Design review of a minibinder against an Mrr-like domain protein

The target was a bacterial protein, the restriction system protein Mrr-like N-terminal domain-containing protein.

Target sequence: MADKLDAEIASTQVSSAMPRVVAEPSITTATGVHIKALKDEKQPKSAIEMAVVVAYYLSHLAPLADRKETITLKDLETQFKIAGFKLPKKPQFTLTNTKNAGYLDSLGAGAYKLNPVGYNLVVHSLPRHKSDA

Starting binder sequence: NSDYYYRRRRLQRLRRQVQRLVQRVGPGAPLAQAAQQELRETEHSDGDDIEGLIYFYNQLRQALQ

Folding the sequences together gives this model.
């Protein structure tokens, strides 16, 4: 019971098409267009998955001037907006929820860092083909 | 529409688990009172935003460890 609920908490079904994966060189060094292209490529199904996408983007793909190993609530709010991903009504909980799901490590003072499990989610597991069960 | 039904099922399952954990922690405890407020705020939700319930679900579980 609880393990199925935990898996469902980490995964949310959002219907989306694959509009354009052809945005070359969409995720290298350019500006905020890249987070939207990354979101469209990875098709996150929940705020938790999108938070992991944001952490990956900022640590690995953002322009060097914007690149950072840590994310905060402000980063999440900013990047969700740029990517066109719906921000939860209480976004202050999303980073804690994402850490509790096992994808981020807390560094204290509201700062979080992508861990290897979160890295593997973005690089190897997204986009999902999970059933509705 | 299938997304709607699955969001609602997930919402209701999560709400039930939070309610059970509130009782186990003790409904008078401050954490349980905050979780009960989130339960009230989500009573009419269609499940498109469950971040608060997820948060309190995890906090209540940790309190019981």
């Amino acid at each position: 019971m609880a393990d199925k609920l935990d898996a469902e908490i980490a995964s949310t079904q959002v219907s989306s098409a694959m509009p354009r994966v052809v945005a070359e060189p969409s995720i290298t060094t350019a500006t905020g267009v890249h987070i939207k292209a990354l979101k469209d490529e990875k098709q996150p199904k929940s705020a938790i998955e999108m938070a992991v996408v944001v952490a990956y983007y900022l640590s690995h793909l953002a322009p060097l001037a914007d690149r950072k190993e840590t994310i905060t609530l402000k980063d999440l709010e900013t990047q969700f907006k740029i990517a066109g991903f719906k921000l939860p009504k209480k976004p202050q909980f999303t980073l804690t929820n994402t850490k509790n799901a096992g994808y981020l490590d807390s560094l204290g003072a509201g700062a979080y860092k992508l861990n290897p499990v979160g890295y593997n989610l973005v690089v190897h597991s997204l986009p999902r083909h999970k059933s509705d069960a | 529409n299938s997304d709607y039904y699955y969001r609602r099922r997930r919402l209701q399952r999560l709400r039930r688990q939070v309610q059970r954990l509130v009782q186990r922690v003790g409904p008078g405890a401050p954490l349980a009172q905050a979780a009960q407020q989130e339960l009230r705020e989500t009573e009419h939700s269609d499940g498109d935003d469950i971040e608060g319930l997820i948060y309190f679900y995890n906090q209540l579980r940790q309190a019981l460890q």

All structures and effects on binding described here came from computation, and none was measured in an experiment.

The first mutant, Asp3Ser/Arg61Lys, came out far behind the starting design in the prediction. Binder Asp3, in helix 1, had no stable contact, while Arg61, in helix 3, had formed a salt bridge with target Asp6. The mutant could not be placed reliably on the target. Lysine keeps the charge but may not have reproduced arginine's reach and hydrogen bonding, though neither substitution was tested alone.

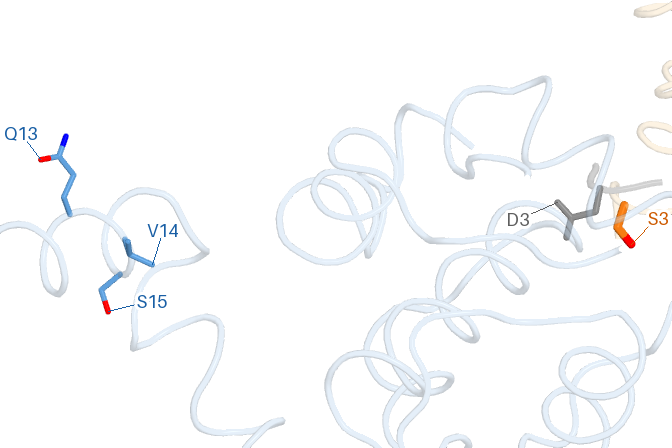
Binder Asp3Ser is shown with target Gln13, Val14 and Ser15, with the old side chain in gray, the new one in orange and target residues in blue. Each close-up shows one of several predicted models, with close polar atoms joined by dashes; a bond that most other predictions lack is treated as absent in the text.

Arg10Met, in binder helix 1, was predicted to boost binding. Arginine had rested against target Glu8 and Thr12 and hydrogen-bonded to the backbone of Ser11. Methionine instead lay against target Leu5, Glu8 and Ile9, and its flexible, nonpolar chain plausibly suited the leucine and isoleucine. Elsewhere, binder Glu38 gained packing against target Lys90, and binder Asp49 lost its contact with target Pro88. This mutant became the working design.

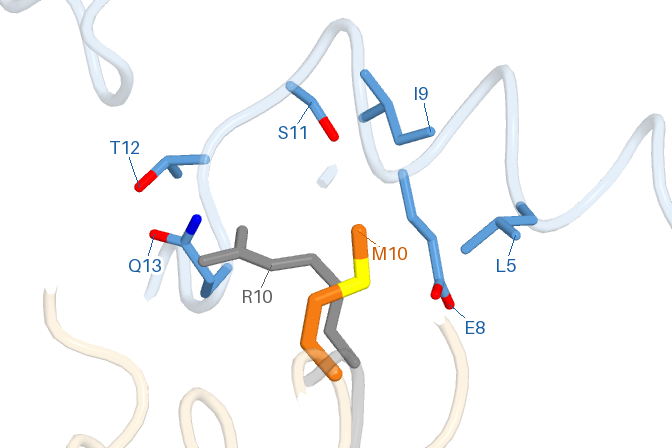
Binder Arg10Met is shown with target Leu5, Glu8, Ile9, Ser11 and Thr12.

Arg13Glu/Glu38His was predicted to diminish binding sharply. In helix 1, binder Arg13 had paired with target Glu8, although it also sat near the like charge of Lys4. In helix 2, binder Glu38 had formed a salt bridge with target Lys90. No dependable binding mode emerged for the mutant. Either an acid facing Glu8 or a mostly neutral histidine facing Lys90 could have been responsible.

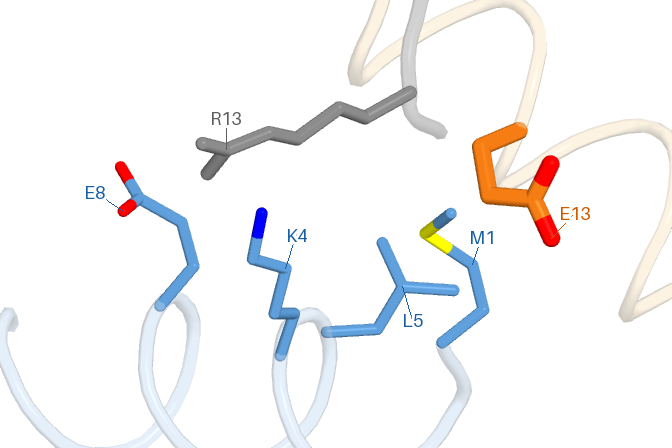
Binder Arg13Glu is shown with target Met1, Lys4, Leu5 and Glu8.

With Glu41Tyr, in helix 2, the binder fell far behind the working design in the prediction. Glu41 had joined Glu38 in pairing with target Lys90, and without it the binder's position was uncertain. Tyrosine can form hydrogen bonds, but it probably could not stand in for a negative charge.

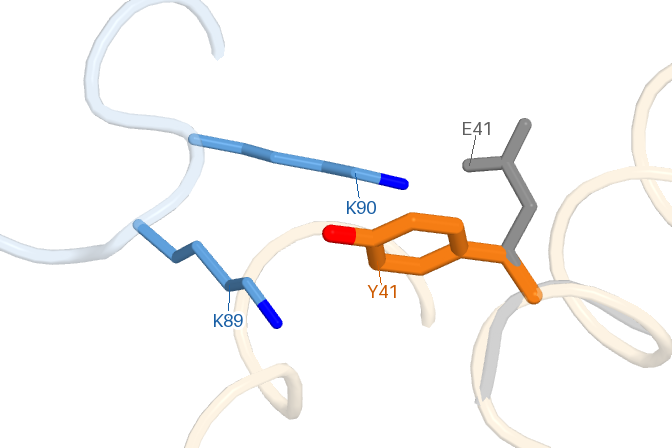
Binder Glu41Tyr is laid onto the earlier design's pose beside target Lys89 and Lys90.

Ile54Val, in binder helix 3, came out behind in the prediction. Both side chains lay against target Ile9 and Asn97, so a change of partners did not explain the result. Valine is one carbon smaller and may have filled the space less snugly.

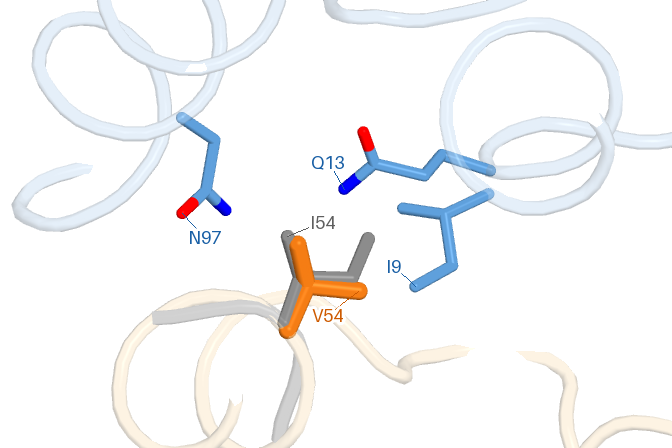
Binder Ile54Val is shown with target Ile9, Gln13 and Asn97.

The double substitution Glu51Asp/Ile54Leu, in helix 3, was predicted to diminish binding. The side chain of binder Glu51 had hydrogen-bonded to target Thr94 and Asn97. Aspartate lost those bonds, presumably for lack of reach, while keeping the contact with target Pro88 and the backbone hydrogen bond to Asn97. Leucine retained isoleucine's partners, but binder Tyr57 lost its hydrogen bond to target Asp6 and its contact with Ile9. The cost could not be assigned to either substitution alone.

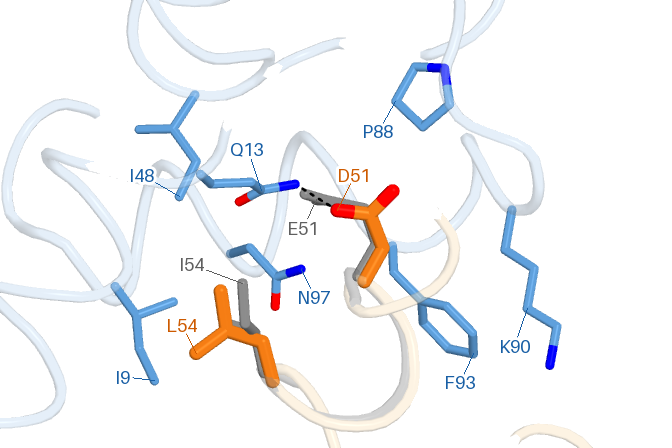
Binder Glu51Asp/Ile54Leu is shown with target residues including Ile9, Pro88, Phe93 and Asn97.

Gln59Glu left predicted binding essentially unchanged. Binder Gln59, in helix 3, had no persistent partner, and glutamate only grazed target Asn100. A new charge at the rim apparently had little to act on, and the working design kept its glutamine.

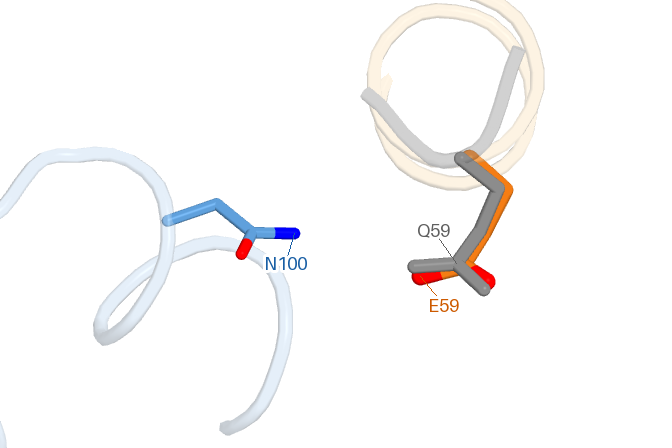
Binder Gln59Glu is shown with target Asn100.

The prediction put Arg7Asn/Glu38Lys far behind the working design. Binder Arg7, in helix 1, had only brushed target Gln13, whereas binder Glu38 had both packed against target Lys90 and paired with its charge. The mutant had no well-defined placement. Repulsion between the new lysine and Lys90 was a reasonable explanation, although the loss of Arg7 may also have mattered.

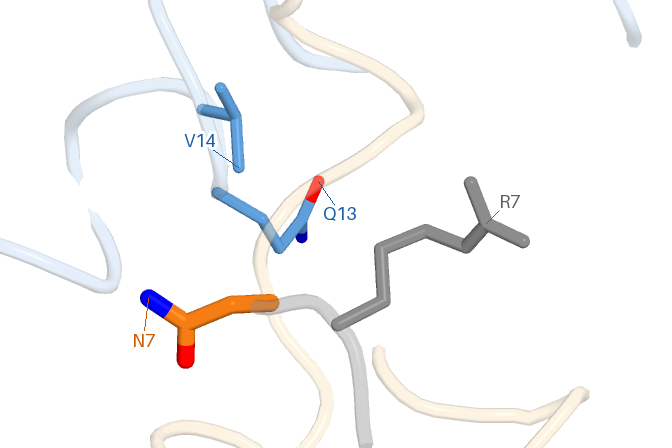
Binder Arg7Asn is overlaid on the earlier design's pose with target Gln13 and Val14.

Leu11Lys/Asp48Tyr was predicted to boost binding greatly. Binder position 11, in helix 1, had no stable target contact before or after. Binder Asp48, in the loop between helices 2 and 3, had paired with target Lys86 in the starting design but only skimmed it in the working design, and tyrosine did no more. The new contact lay elsewhere, in a hydrogen bond from binder Arg7 to the backbone of target Lys45. The local contacts therefore did not explain the gain. The pair may have changed how the binder sat, but neither substitution could be credited separately. Both joined Arg10Met in the working design.

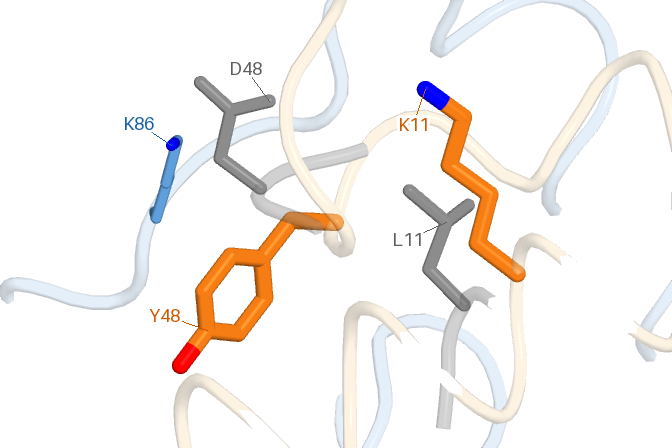
Binder Leu11Lys/Asp48Tyr is shown with target Lys86.

Tyr55Trp, in helix 3, came out far behind this new working design in the prediction. Binder Tyr55 had nestled against target Phe93 and Thr96, with a backbone hydrogen bond to Asn97. The tryptophan mutant yielded no trustworthy arrangement of the complex, which suggested that the larger double ring did not fit against this target helix.

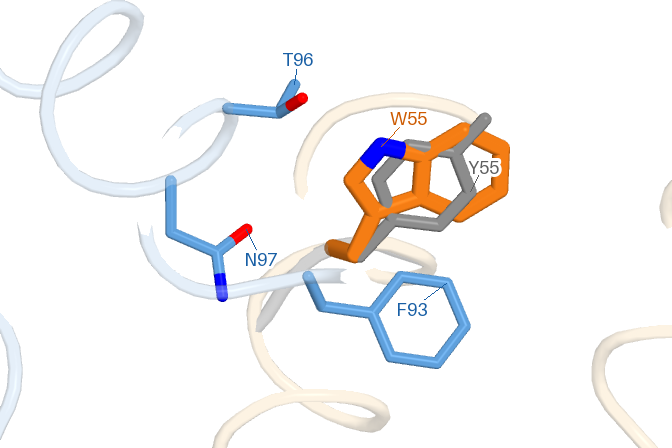
Binder Tyr55Trp is laid onto the earlier design's pose with target Phe93, Thr96 and Asn97.

Glu41Arg was predicted to diminish binding severely. It replaced the binder's salt bridge from position 41 to target Lys90 with a potentially repulsive positive charge, and the binder could no longer be located with confidence. Together with the tyrosine mutant, this pointed to a need for an acid here.

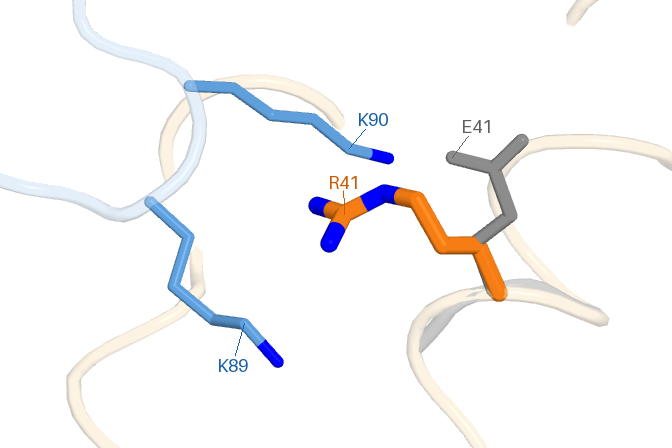
Binder Glu41Arg is superimposed on the earlier design's pose near target Lys89 and Lys90.

For Glu38Arg/Gly52Ala, predicted binding was greatly diminished. Binder Glu38 had been paired with target Lys90, and binder Gly52, in helix 3, had made glancing contact with target Phe93. The mutant found no convincing position. Arginine may have repelled the lysine, alanine's methyl group may have crowded the phenylalanine, or both may have contributed.

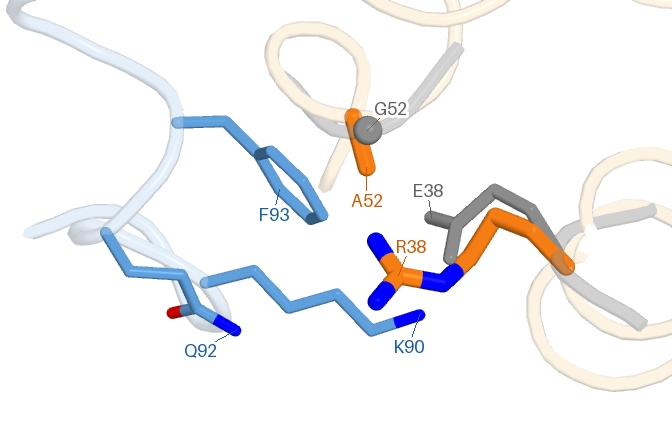
Binder Glu38Arg/Gly52Ala is laid onto the earlier design's pose with target Lys90, Gln92 and Phe93.

Glu41Leu/Ile54Val landed far behind in the prediction. Binder Glu41 had supplied a salt bridge to target Lys90, and binder Ile54 had leaned on target Asn97, but the mutant's contacts were too uncertain to read. Valine alone had already been unfavorable in an earlier background, and an uncharged leucine beside Lys90 likely added to the cost.

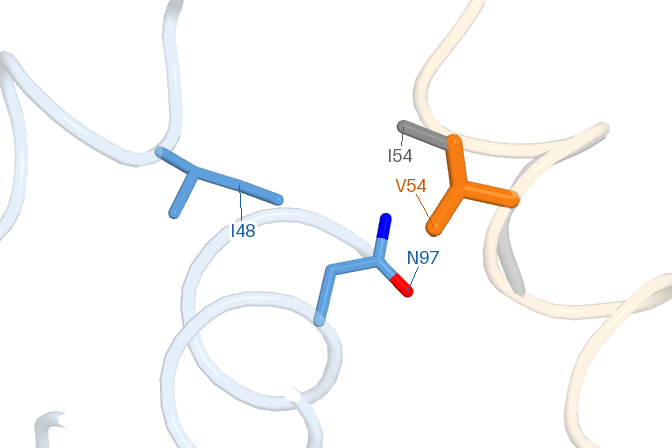
Binder Ile54Val is overlaid on the earlier design's pose with target Ile48 and Asn97.

Asp49Ile, in the binder loop before helix 3, was predicted to diminish binding steeply. Aspartate had sat against target Lys89, and with isoleucine no reliable complex was obtained. A branched, nonpolar side chain may have suited neither the shape of the binder loop nor the lysine-rich target loop opposite it.

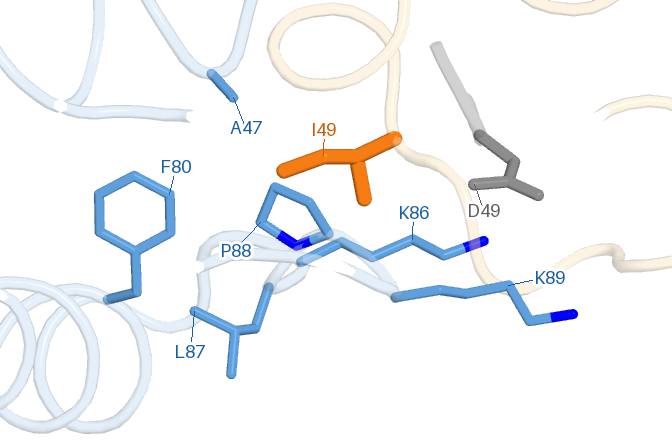
Binder Asp49Ile is laid onto the earlier design's pose with target residues including Lys86, Leu87, Pro88 and Lys89.

The Tyr6Asp/Glu38Asn mutant came out far behind in the prediction. Binder Tyr6, in helix 1, had no lasting target contact, while binder Glu38 had held target Lys90. The mutant's placement was unresolved. The result suggested that a neutral amide could not replace the acid, although an effect of Asp6 on the binder's own helix could not be excluded.

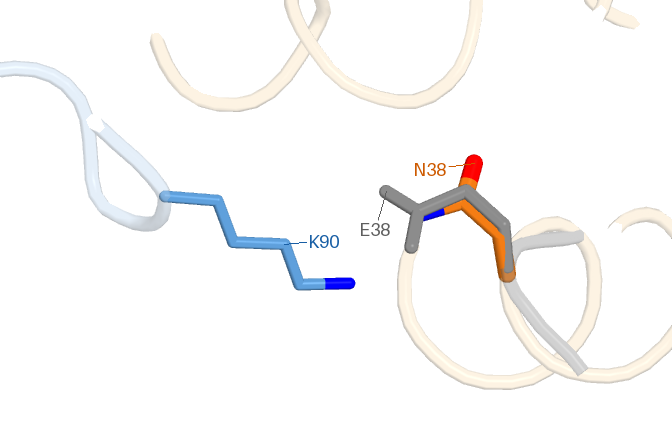
Binder Glu38Asn is superimposed on the earlier design's pose beside target Lys90.

Asp49Ser was predicted to diminish binding by a wide margin. The contact between binder Asp49 and target Lys89 gave way to an interface that could not be defined. Because serine is small and polar, bulk or greasiness alone could not account for the results at this position. The carboxylate itself seemed to matter, even though it formed no salt bridge in the working design.

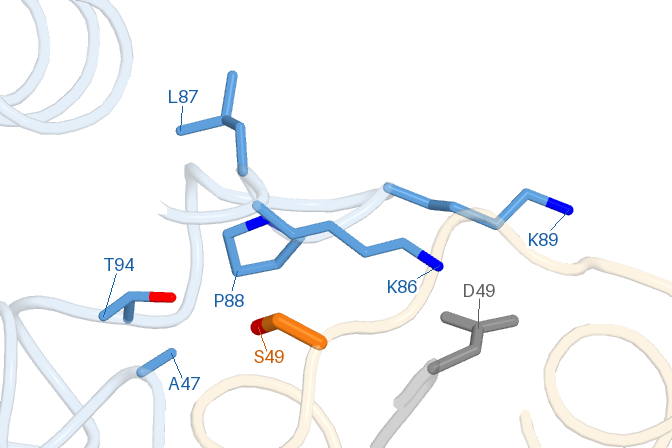
Binder Asp49Ser is overlaid on the earlier design's pose with target residues including Lys86, Pro88, Lys89 and Thr94.

With Asp49Tyr, the design dropped far behind in the prediction. An aromatic ring in place of the aspartate against target Lys89 left the binder without a credible docking position. Branched, small polar and aromatic replacements had thus fared alike, consistent with aspartate either complementing the target's positive charge or holding the binder loop in shape.

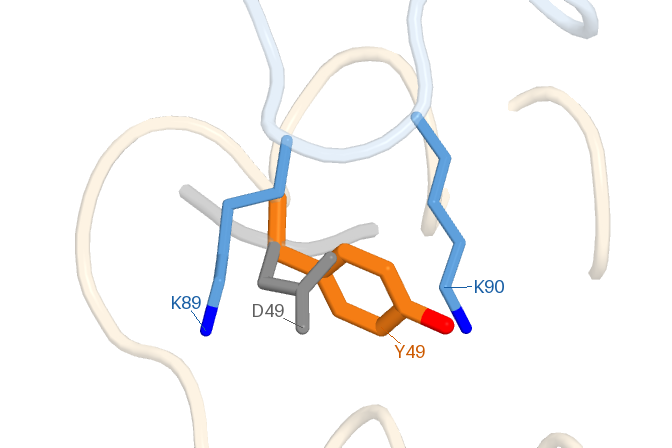
Binder Asp49Tyr is laid onto the earlier design's pose near target Lys89 and Lys90.

Asp46Tyr, in the same binder loop, was predicted to diminish binding heavily. Asp46 had formed a salt bridge with target Lys86, and the mutant settled into no clear orientation, plausibly because that pairing was gone. The same exchange at binder position 48 had been part of a large gain, but that aspartate had been only marginally engaged when it was replaced.

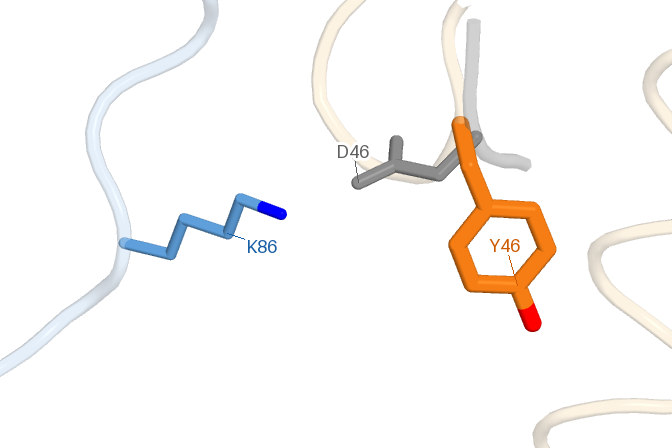
Binder Asp46Tyr is superimposed on the earlier design's pose beside target Lys86.

The best design overall carried Arg10Met/Leu11Lys/Asp48Tyr. It came out far ahead of the starting design in the prediction, and its interface was modelled with confidence.

Final binder sequence: NSDYYYRRRMKQRLRRQVQRLVQRVGPGAPLAQAAQQELRETEHSDGYDIEGLIYFYNQLRQALQ

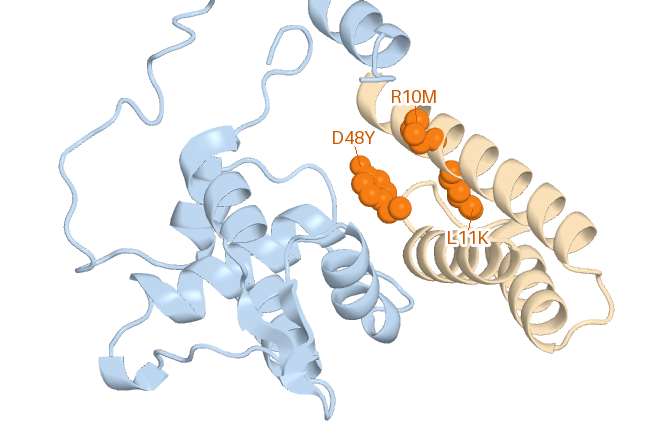
The whole final complex is shown with the target in pale blue, the binder in pale orange and the side chains that differ from the start as orange spheres.

Taken together, the predictions favored an acidic binder surface facing the target loop that holds Lys86, Lys89 and Lys90. Binder Glu38 and Glu41 paired with target Lys90, binder Asp46 paired with target Lys86, and binder Asp49 lay against target Lys89. Every mutant that removed one of these acids fell far behind, although Glu38 was only ever changed alongside another residue.

On binder helix 3, the predictions favored close fit: a glutamate at 51 long enough to hydrogen-bond to target Thr94 and Asn97, an isoleucine at 54 against target Asn97, and a tyrosine at 55 against target Phe93 and Thr96. Binder Asn58 on target Asn100 and binder Arg7 at the backbone of target Lys45 completed the interface. Binder Met10 and the Lys11/Tyr48 pair were also favored, though none made a steady contact in the final model, where the early contacts with the target's N-terminal segment were no longer evident. The predictions argued against neutralizing or reversing the engaged acids and against shrinking Ile54 or enlarging Tyr55. Less certainly, since these changes came only in pairs, they also argued against shortening Glu51 or adding a side chain at Gly52.